Client: The target is Endonuclease III from the TACK group: MSLPGIGPKTADILLLFCAGKPVLPVDTHVNRVSKRLGLVSLDDKDYDSIRMKLEGLYAPEDYFAVHMLFIALGRKYCKALKPLCNLCPLNGLCPSAKF

The starting nanobody is: EVKLVESGGGLVQPGGSLRLSCAASGSTLPIDFMGWYRQTPGKQRDLVADIDIYGMTDYGDSVKGRFTISRDNTKNTVYLQMNSLKPEDTAVYYCYGEDSIGDHYWGQGTQVTVSS

Predicted structure:
């Protein structure tokens, strides 16, 4: 049973960082980048569904690195407003790239 | 419903300081990413500063070294400390937020005017 005021994302962050459990938390950057790369449907608005889809794409030992790399990509290039696709290292593979 | 409420804007002399606050209310999801954009008439909104729940920050080039963004995750509140203000910092400052599933929110804006 989760504590009051703690949602599934907060619980996953605690599991990953504090307990060392193999989960891939979804934050706003992970959500946006994974959707723009076509790894998750743009229509999926369920936290657990998004998380499980991404976890199915990677080996558990990679979850922490993937989480942090999606955040880094979302902060530096794949921004919510005015994405910098021309500088993005994945622009040649990305179905959402815009110049 | 989610609301972003800005406070702390106003009129200040060049070289002065202001501290903006933006509190998020009504959200059942964490607001993972919060920040400030500013706009002068006839121009696009420009990034001032942003911060995520891990405390990682980014700044617009013109404000680096003068402005500092911080947040209190327990209060869903972001702060912008603005020092060494210049007339070109005059703008409407908008609070911006994004939640975990990609919904984003704007405040109504607060005017900052730097004039002698």
């Amino acid at each position: 049973m989760s504590l009051p005021g703690i949602g599934p994302k907060t619980a996953d962050i605690l599991l990953l960082f504090c307990a060392g459990k193999p989960v891939l938390p979804v934050d706003t950057h992970v959500n946006r980048v994974s959707k723009r790369l076509g790894l998750v449907s743009l229509d999926d608005k369920d936290y657990d569904s998004i998380r499980m889809k991404l976890e199915g794409l990677y080996a558990p030992e990679d979850y922490f690195a993937v989480h942090m790399l999606f955040i880094a990509l979302g902060r530096k290039y794949c921004k919510a407003l005015k994405p910098l696709c021309n500088l993005c290292p994945l622009n040649g593979l990305c179905p959402s790239a815009k110049f | 419903e989610v609301k972003l409420v800005e406070s702390g804007g106003g009129l200040v002399q060049p070289g002065g300081s202001l501290r903006l606050s933006c509190a998020a209310s009504g959200s059942t999801l964490p607001i993972d990413f919060m920040g400030w954009y500013r706009q002068t008439p006839g121009k696009q909104r420009d990034l001032v500063a942003d911060i995520d729940i891990y405390g990682m920050t980014d700044y617009g080039d013109s404000v680096k070294g003068r402005f500092t963004i911080s947040r209190d995750n327990t209060k869903n509140t972001v702060y912008l400390q603005m020092n060494s203000l210049k007339p070109e910092d005059t703008a409407v400052y908008y609070c911006y937020g994004e939640d975990s599933i990609g919904d984003h929110y704007w405040g109504q804006g607060t005017q900052v005017t730097v004039s002698s």

Consultant: All structures and binding outcomes discussed here are computed predictions rather than measurements.

Client: The first candidate changes the binder's L to I at position 29, Y to D at position 54 and M to F at position 56. The start has no reliable pose, so the old contacts are unknown. Keep or toss, binding-wise?

Consultant: Keep; predicted binding improves. This becomes the parent sequence, on which new mutations are made. In CDR2, D54 forms salt bridges with target K9 and R75, despite target D27's nearby negative charge, and F56 rests against R75. I29 in CDR1 makes no steady contact. An acid and a ring plausibly suit arginine's flat, charged head, but no single mutation can take the credit.

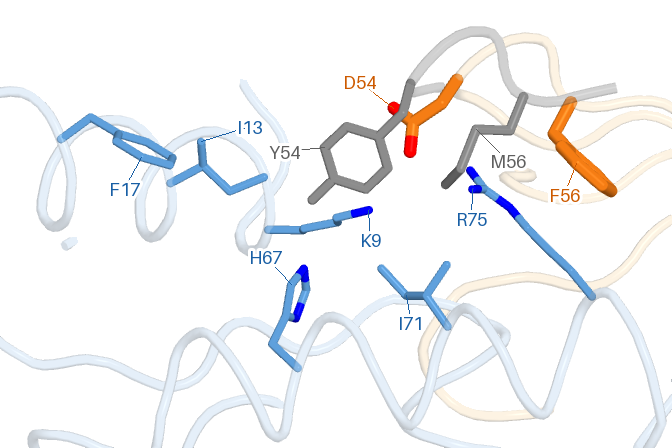
Y to D at position 54 and M to F at position 56 near target K9 and R75, with old side chains gray, new ones orange and target residues blue. The close-ups each come from a single predicted structure, whose polar contacts are dashed; the text follows the consensus of the predictions, so the two can differ.

Client: In CDR3, E98 pairs with target R32 and hydrogen-bonds to target T28, as D99's backbone also does. If we introduced E to Y at position 98 and D to A at position 99, should we expect improvement?

Consultant: No, expect a steep decline. No dependable pose remains. Removing two acids, one of them paired with an arginine, probably costs the loop an anchor.

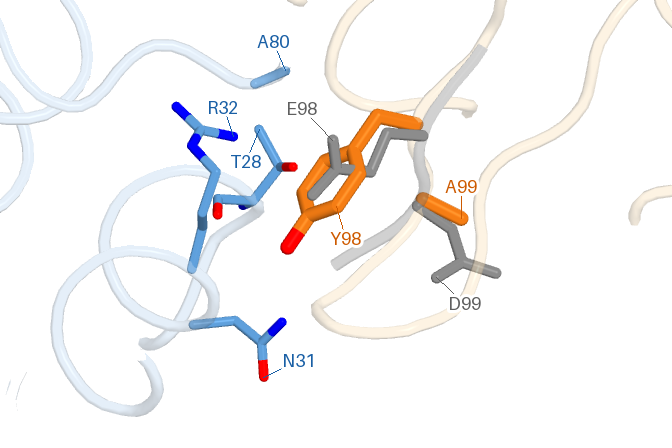
E to Y at position 98 and D to A at position 99, laid onto the earlier pose near target T28 and R32.

Client: Binder F56 lies against target R75. What's the verdict on F to S at position 56?

Consultant: Unfavourable, with much weaker predicted binding. The binder can no longer be placed reliably, which suggests that serine cannot replace the broad surface the ring offers the arginine.

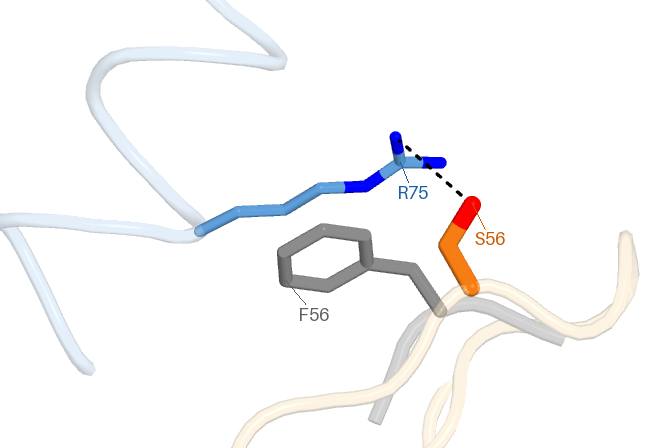
F to S at position 56 beside target R75.

Client: I101 in CDR3 nestles among target K45, Y47 and I50, its backbone hydrogen-bonded to target K35. Which direction does binding move with I to W at position 101?

Consultant: Sharply downward in the prediction, with no trustworthy pose. Tryptophan is probably too bulky for that niche.

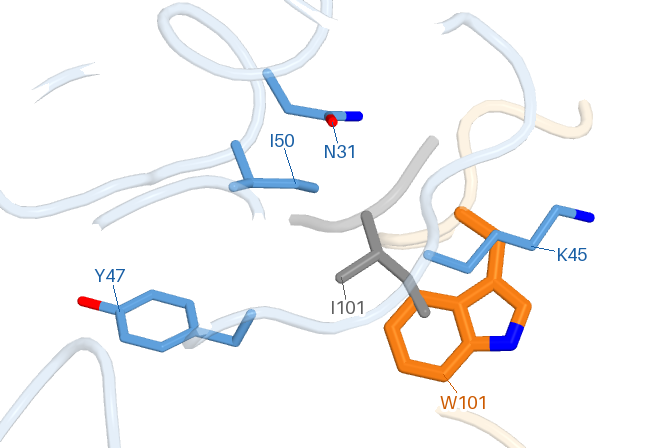
I to W at position 101 among target K45, Y47 and I50.

Client: F33 in CDR1 touches target T28, H29 and A80, while binder F56 touches target R75. What's the binding outcome of F to E at position 33 with F to S at position 56?

Consultant: A large predicted reduction, and the pose becomes uncertain. The serine mutation does that alone, so we learn little about position 33.

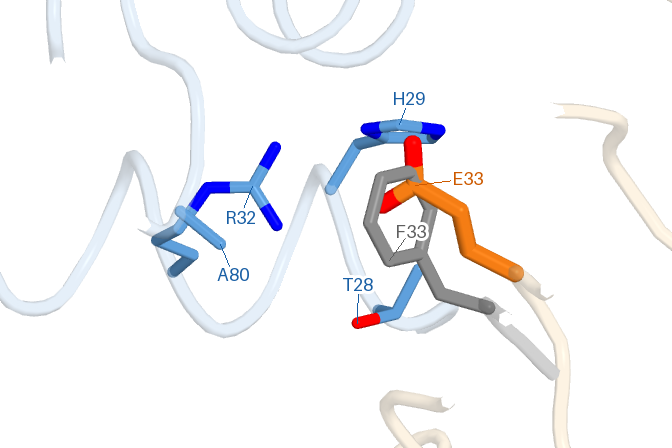
F to E at position 33 near target T28, H29 and A80.

Client: D58 in CDR2 forms a salt bridge with target K79. Should I prioritize D to Q at position 58 when choosing which binders to make?

Consultant: No, deprioritize it; predicted binding falls steeply, and no clear pose emerges. Glutamine can hydrogen-bond but is neutral and longer, so the short acid's pairing with lysine likely matters.

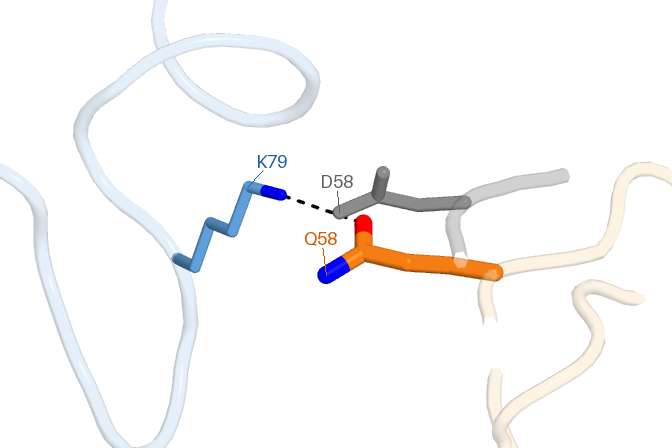
D to Q at position 58 beside target K79.

Client: Binder F56, Y96 and S100 touch target R75, A80 and D27, respectively. F to Q at position 56, Y to H at position 96 and S to Q at position 100: keep or toss?

Consultant: Toss; modelled binding worsens greatly, without a settled pose. Losing the F56 ring may be enough to explain it, though the two CDR3 mutations could contribute.

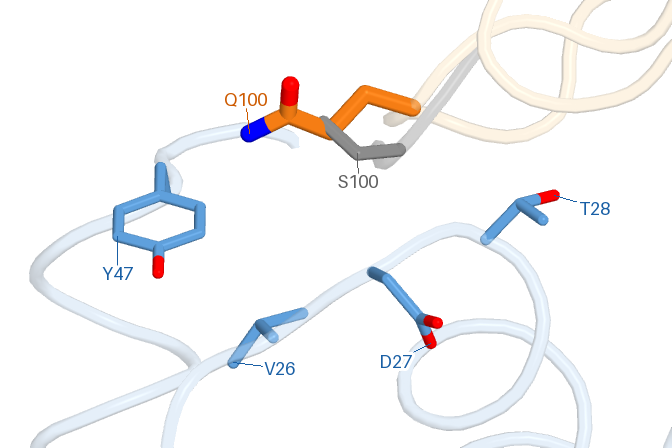
S to Q at position 100 near target D27 and Y47.

Client: Binder E98 engages target T28 and R32, and binder I101 meets target K35, K45, Y47 and I50. Should we expect improvement from E to N at position 98 with I to Y at position 101?

Consultant: No, expect a large decline. The binder's placement is unresolved. Either the lost charge or a large ring crowding the niche could be responsible.

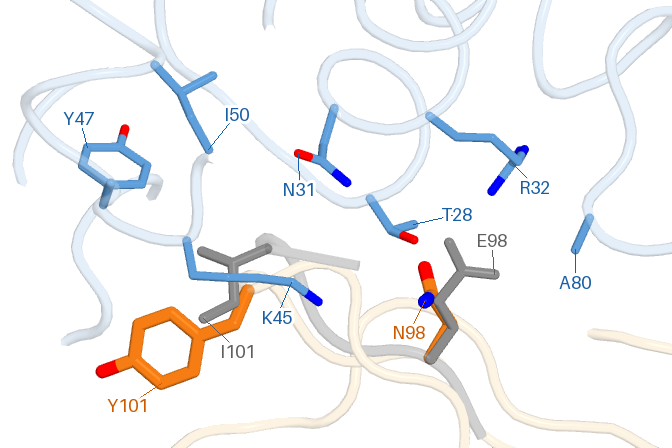
E to N at position 98 and I to Y at position 101, laid onto the earlier pose near target R32 and Y47.

Client: What's the verdict on I to T at position 101, where isoleucine has those same contacts?

Consultant: Neutral. Predicted binding is about unchanged, and the parent sequence stays. T101 keeps the backbone bond to target K35 and contact with K45, but loses Y47 and I50. Binder E98 gains packing against target T28. Threonine's branched shape, similar to isoleucine's, may make it tolerable.

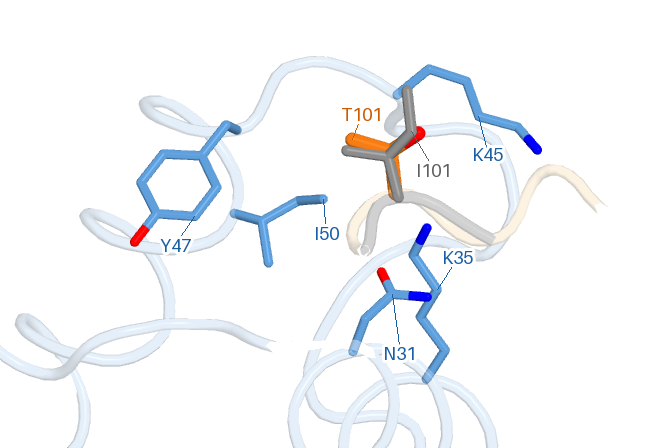
I to T at position 101 near target K35, K45, Y47 and I50.

Client: D32 in CDR1 touches target T28, and binder E98 bonds to target T28 and R32. Which direction does binding move with D to R at position 32 and E to W at position 98?

Consultant: Far downward, as predicted, leaving no credible pose. Removing two acids and adding a positive charge probably suits this lysine- and arginine-rich site poorly, and tryptophan's bulk may compound it.

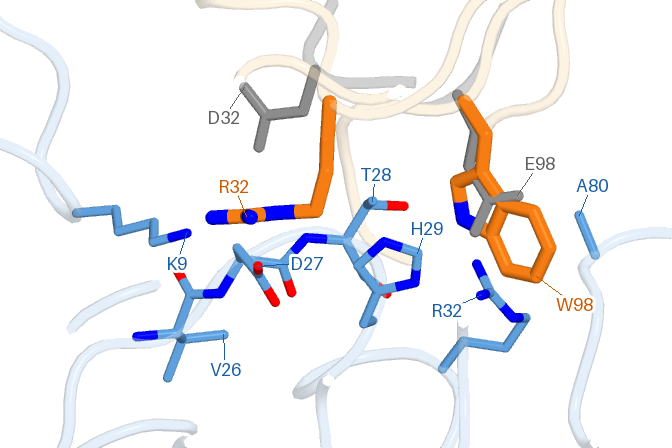
D to R at position 32 and E to W at position 98, laid onto the earlier pose near target K9, T28 and R32.

Client: What's the binding outcome of D to E at position 32, where aspartate rests on target T28?

Consultant: No meaningful predicted shift, so the parent sequence stands. Binder E32 hydrogen-bonds to that threonine's backbone and side chain, and binder E98 also settles against it. The longer acid seems to fit, though its flexibility may offset the new bonds.

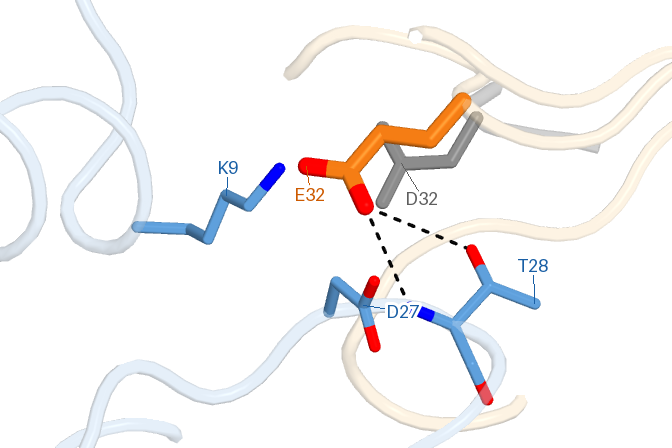
D to E at position 32 near target K9, D27 and T28.

Client: Binder F33 touches target T28, H29 and A80; binder D54 pairs with target K9 and R75. Should I prioritize F to L at position 33 with D to Y at position 54?

Consultant: No, deprioritize it; predicted binding falls. The pose shifts. L33 retains only target H29, while Y54 hydrogen-bonds to target D27 and H67 and touches I71. Elsewhere, the binder gains contacts with target D27 and T28 but loses others with A80 and Y47. The new interactions probably fail to repay the lost salt bridges.

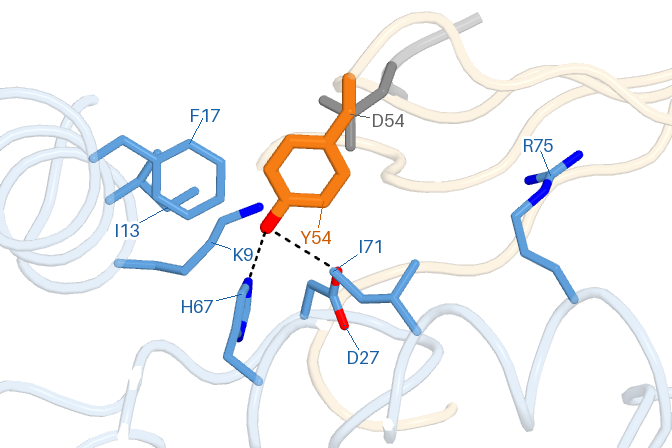
D to Y at position 54 near target D27, H67, I71 and R75.

Client: Binder I101 still sits against target K45, Y47 and I50, its backbone bonded to K35. I to V at position 101: keep or toss?

Consultant: Keep; computed binding improves, giving a new parent sequence. V101 preserves all those contacts, so they don't explain the gain. Perhaps valine fits more easily while supplying nonpolar surface that threonine lacks.

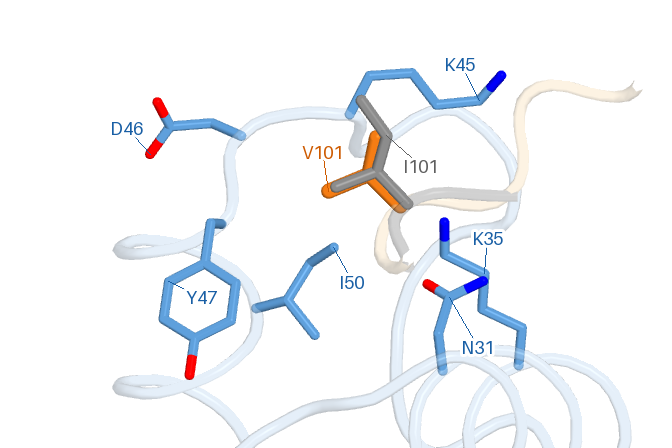
I to V at position 101 among target K35, K45, Y47 and I50.

Client: The binder's own T28, in CDR1, has no steady contact, and its S100 touches target D27. If we introduced T to S at position 28 and S to H at position 100, should the binder improve?

Consultant: Yes, improvement is expected, and both carry forward. S28 remains unengaged, while H100 touches target P8 as well as D27. Binder I29 and Y96 pick up target G7 and L81, respectively, though V101 loses target Y47. Histidine's reach may help, but its effect isn't isolated.

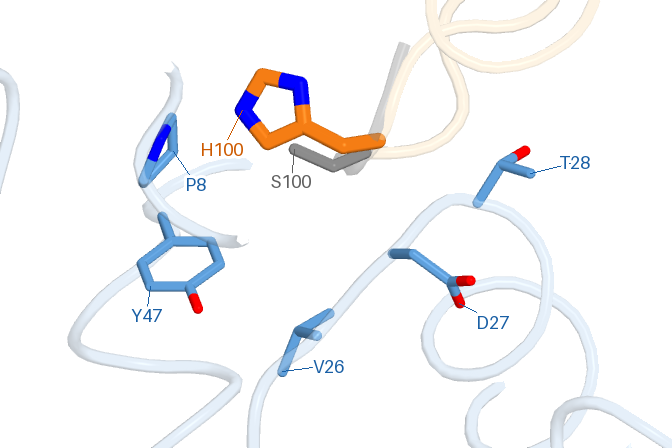
S to H at position 100 near target P8, D27 and Y47.

Client: D103 in CDR3 forms a salt bridge with target K45. What's the verdict on D to N at position 103?

Consultant: Favourable: predicted binding improves, and the mutation joins the parent sequence. N103 hydrogen-bonds to that lysine, and binder V101 regains target Y47. A neutral partner apparently suffices here and may let the loop sit better.

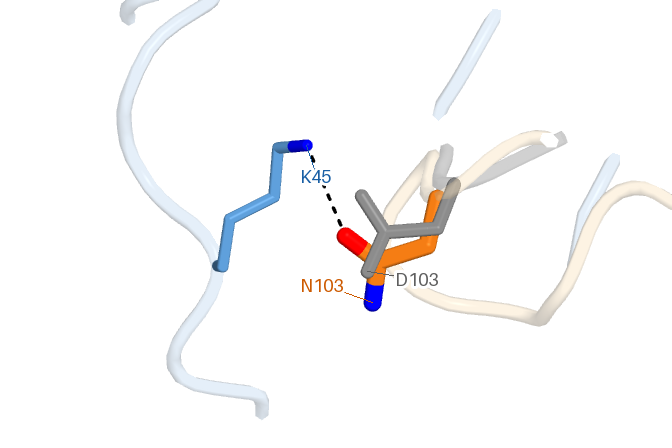
D to N at position 103 beside target K45.

Client: Binder F33 touches target T28, H29 and A80, and H100 now meets target P8, D27 and Y47. Which direction does binding move with F to L at position 33 and H to N at position 100?

Consultant: Upward in the prediction, making this the parent sequence. L33 only grazes target T28, R32 and A80, and N100 keeps just target D27. Binder E98 gains packing against target R32, so smaller neighbours may let that charge pair settle. Leucine also appears in an earlier losing candidate, so its own contribution is unclear.

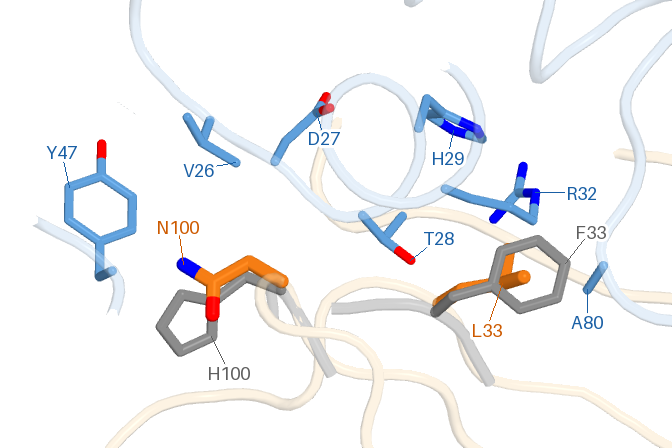
F to L at position 33 and H to N at position 100 near target D27, T28 and R32.

Client: With binder N100 resting on target D27, what's the binding outcome of N to W at position 100?

Consultant: A large predicted reduction. W100 spreads over target V26, D27, N31, Y47 and I50, with a backbone bond to N31. Binder D50, F56 and T57 gain bonds to target R75, but binder D52 loses its bond to target H29, D54 its bridge to R75, and Y96 its contact with A80. Accommodating the ring seems to disturb more valuable interactions elsewhere.

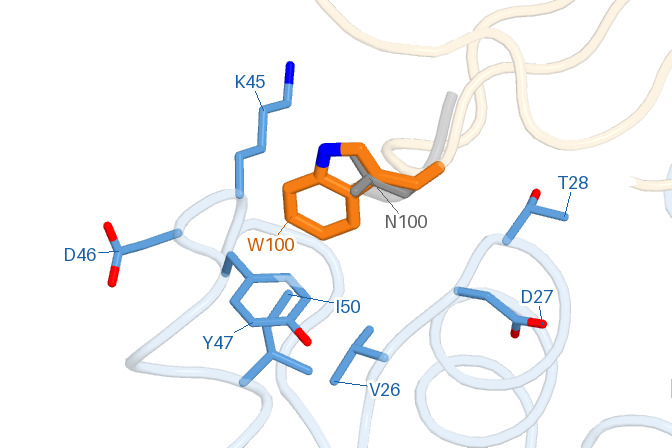
N to W at position 100 near target V26, D27, Y47 and I50.

Client: Binder V101 contacts target K45, Y47 and I50, with a backbone bond to K35. Should I prioritize V to A at position 101?

Consultant: No, deprioritize it; modelled binding falls sharply. A101 makes backbone bonds to target K35 and K45, and binder D50 pairs with target K79, but the packing in the niche disappears. Alanine is probably too small to fill it.

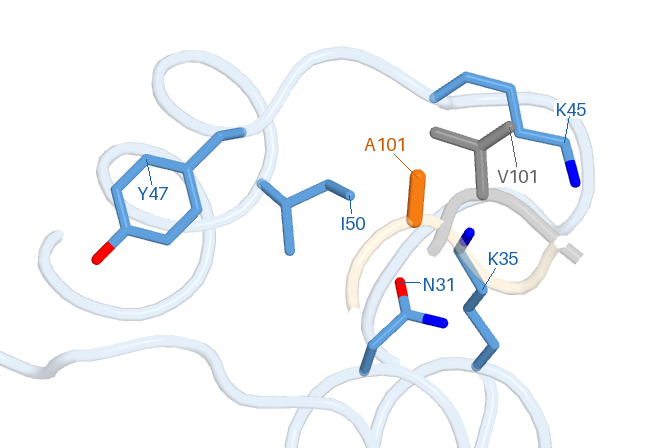
V to A at position 101 near target K35, K45, Y47 and I50.

Client: In CDR2, D52 and D54 both pair with target R75; D52 also hydrogen-bonds to target H29, and D54 lies near target D27. D to V at position 52 with D to E at position 54: keep or toss?

Consultant: Toss; predicted binding worsens greatly. V52 merely brushes target H29, and E54 pairs with target K9, as does binder D32. Contacts with target R32, L81 and K82 also drop away. Losing both bridges to R75 is the likely cause, though the mutations can't be separated.

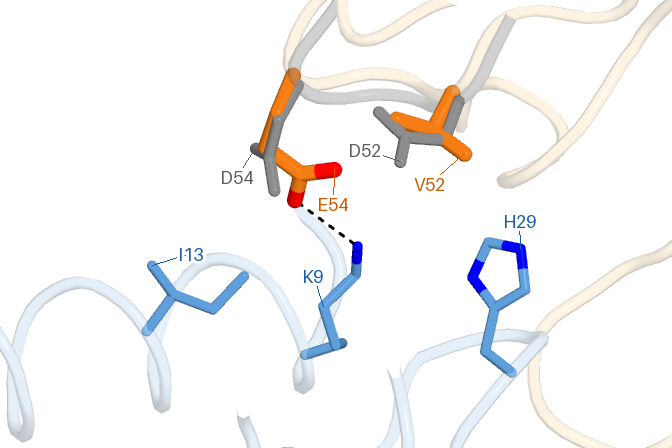
D to V at position 52 and D to E at position 54 near target K9 and H29, with the old binder laid onto the new pose.

Client: Which design comes out best overall?

Consultant: The candidate that introduces L33 with N100, also carrying S28, I29, D54, F56, V101 and N103. It has a confidently modelled interface and far better predicted binding than the start: EVKLVESGGGLVQPGGSLRLSCAASGSSIPIDLMGWYRQTPGKQRDLVADIDIDGFTDYGDSVKGRFTISRDNTKNTVYLQMNSLKPEDTAVYYCYGEDNVGNHYWGQGTQVTVSS

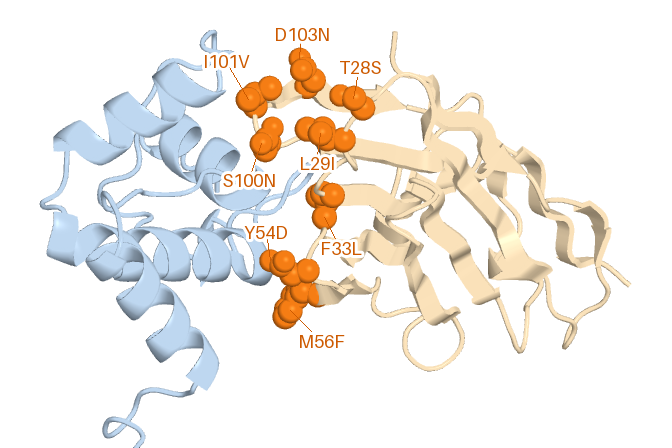
The final complex, with the target pale blue, the binder pale orange and side chains that differ from the start as orange spheres.

Client: What does this target want from a binder?

Consultant: The predictions favour acids facing its basic residues: binder D52 and D54 at target R75, D58 at K79, and E98 at R32. They also favour a ring at position 56 against target R75, and a modest branched side chain at 101, preferably valine. Either acid works at 32, neutral asparagine is preferred at 103, and leucine at 33 does well together with asparagine at 100.

Binder Y96 covers target A80 and L81. In the framework, Y37 and W106 also touch L81, while D46 and the backbone of R45 engage target K82, although no candidate tests those framework positions.

The predictions argue against removing the anchoring acids or the F56 ring, placing tryptophan at 100 or 101, and shrinking 101 to alanine.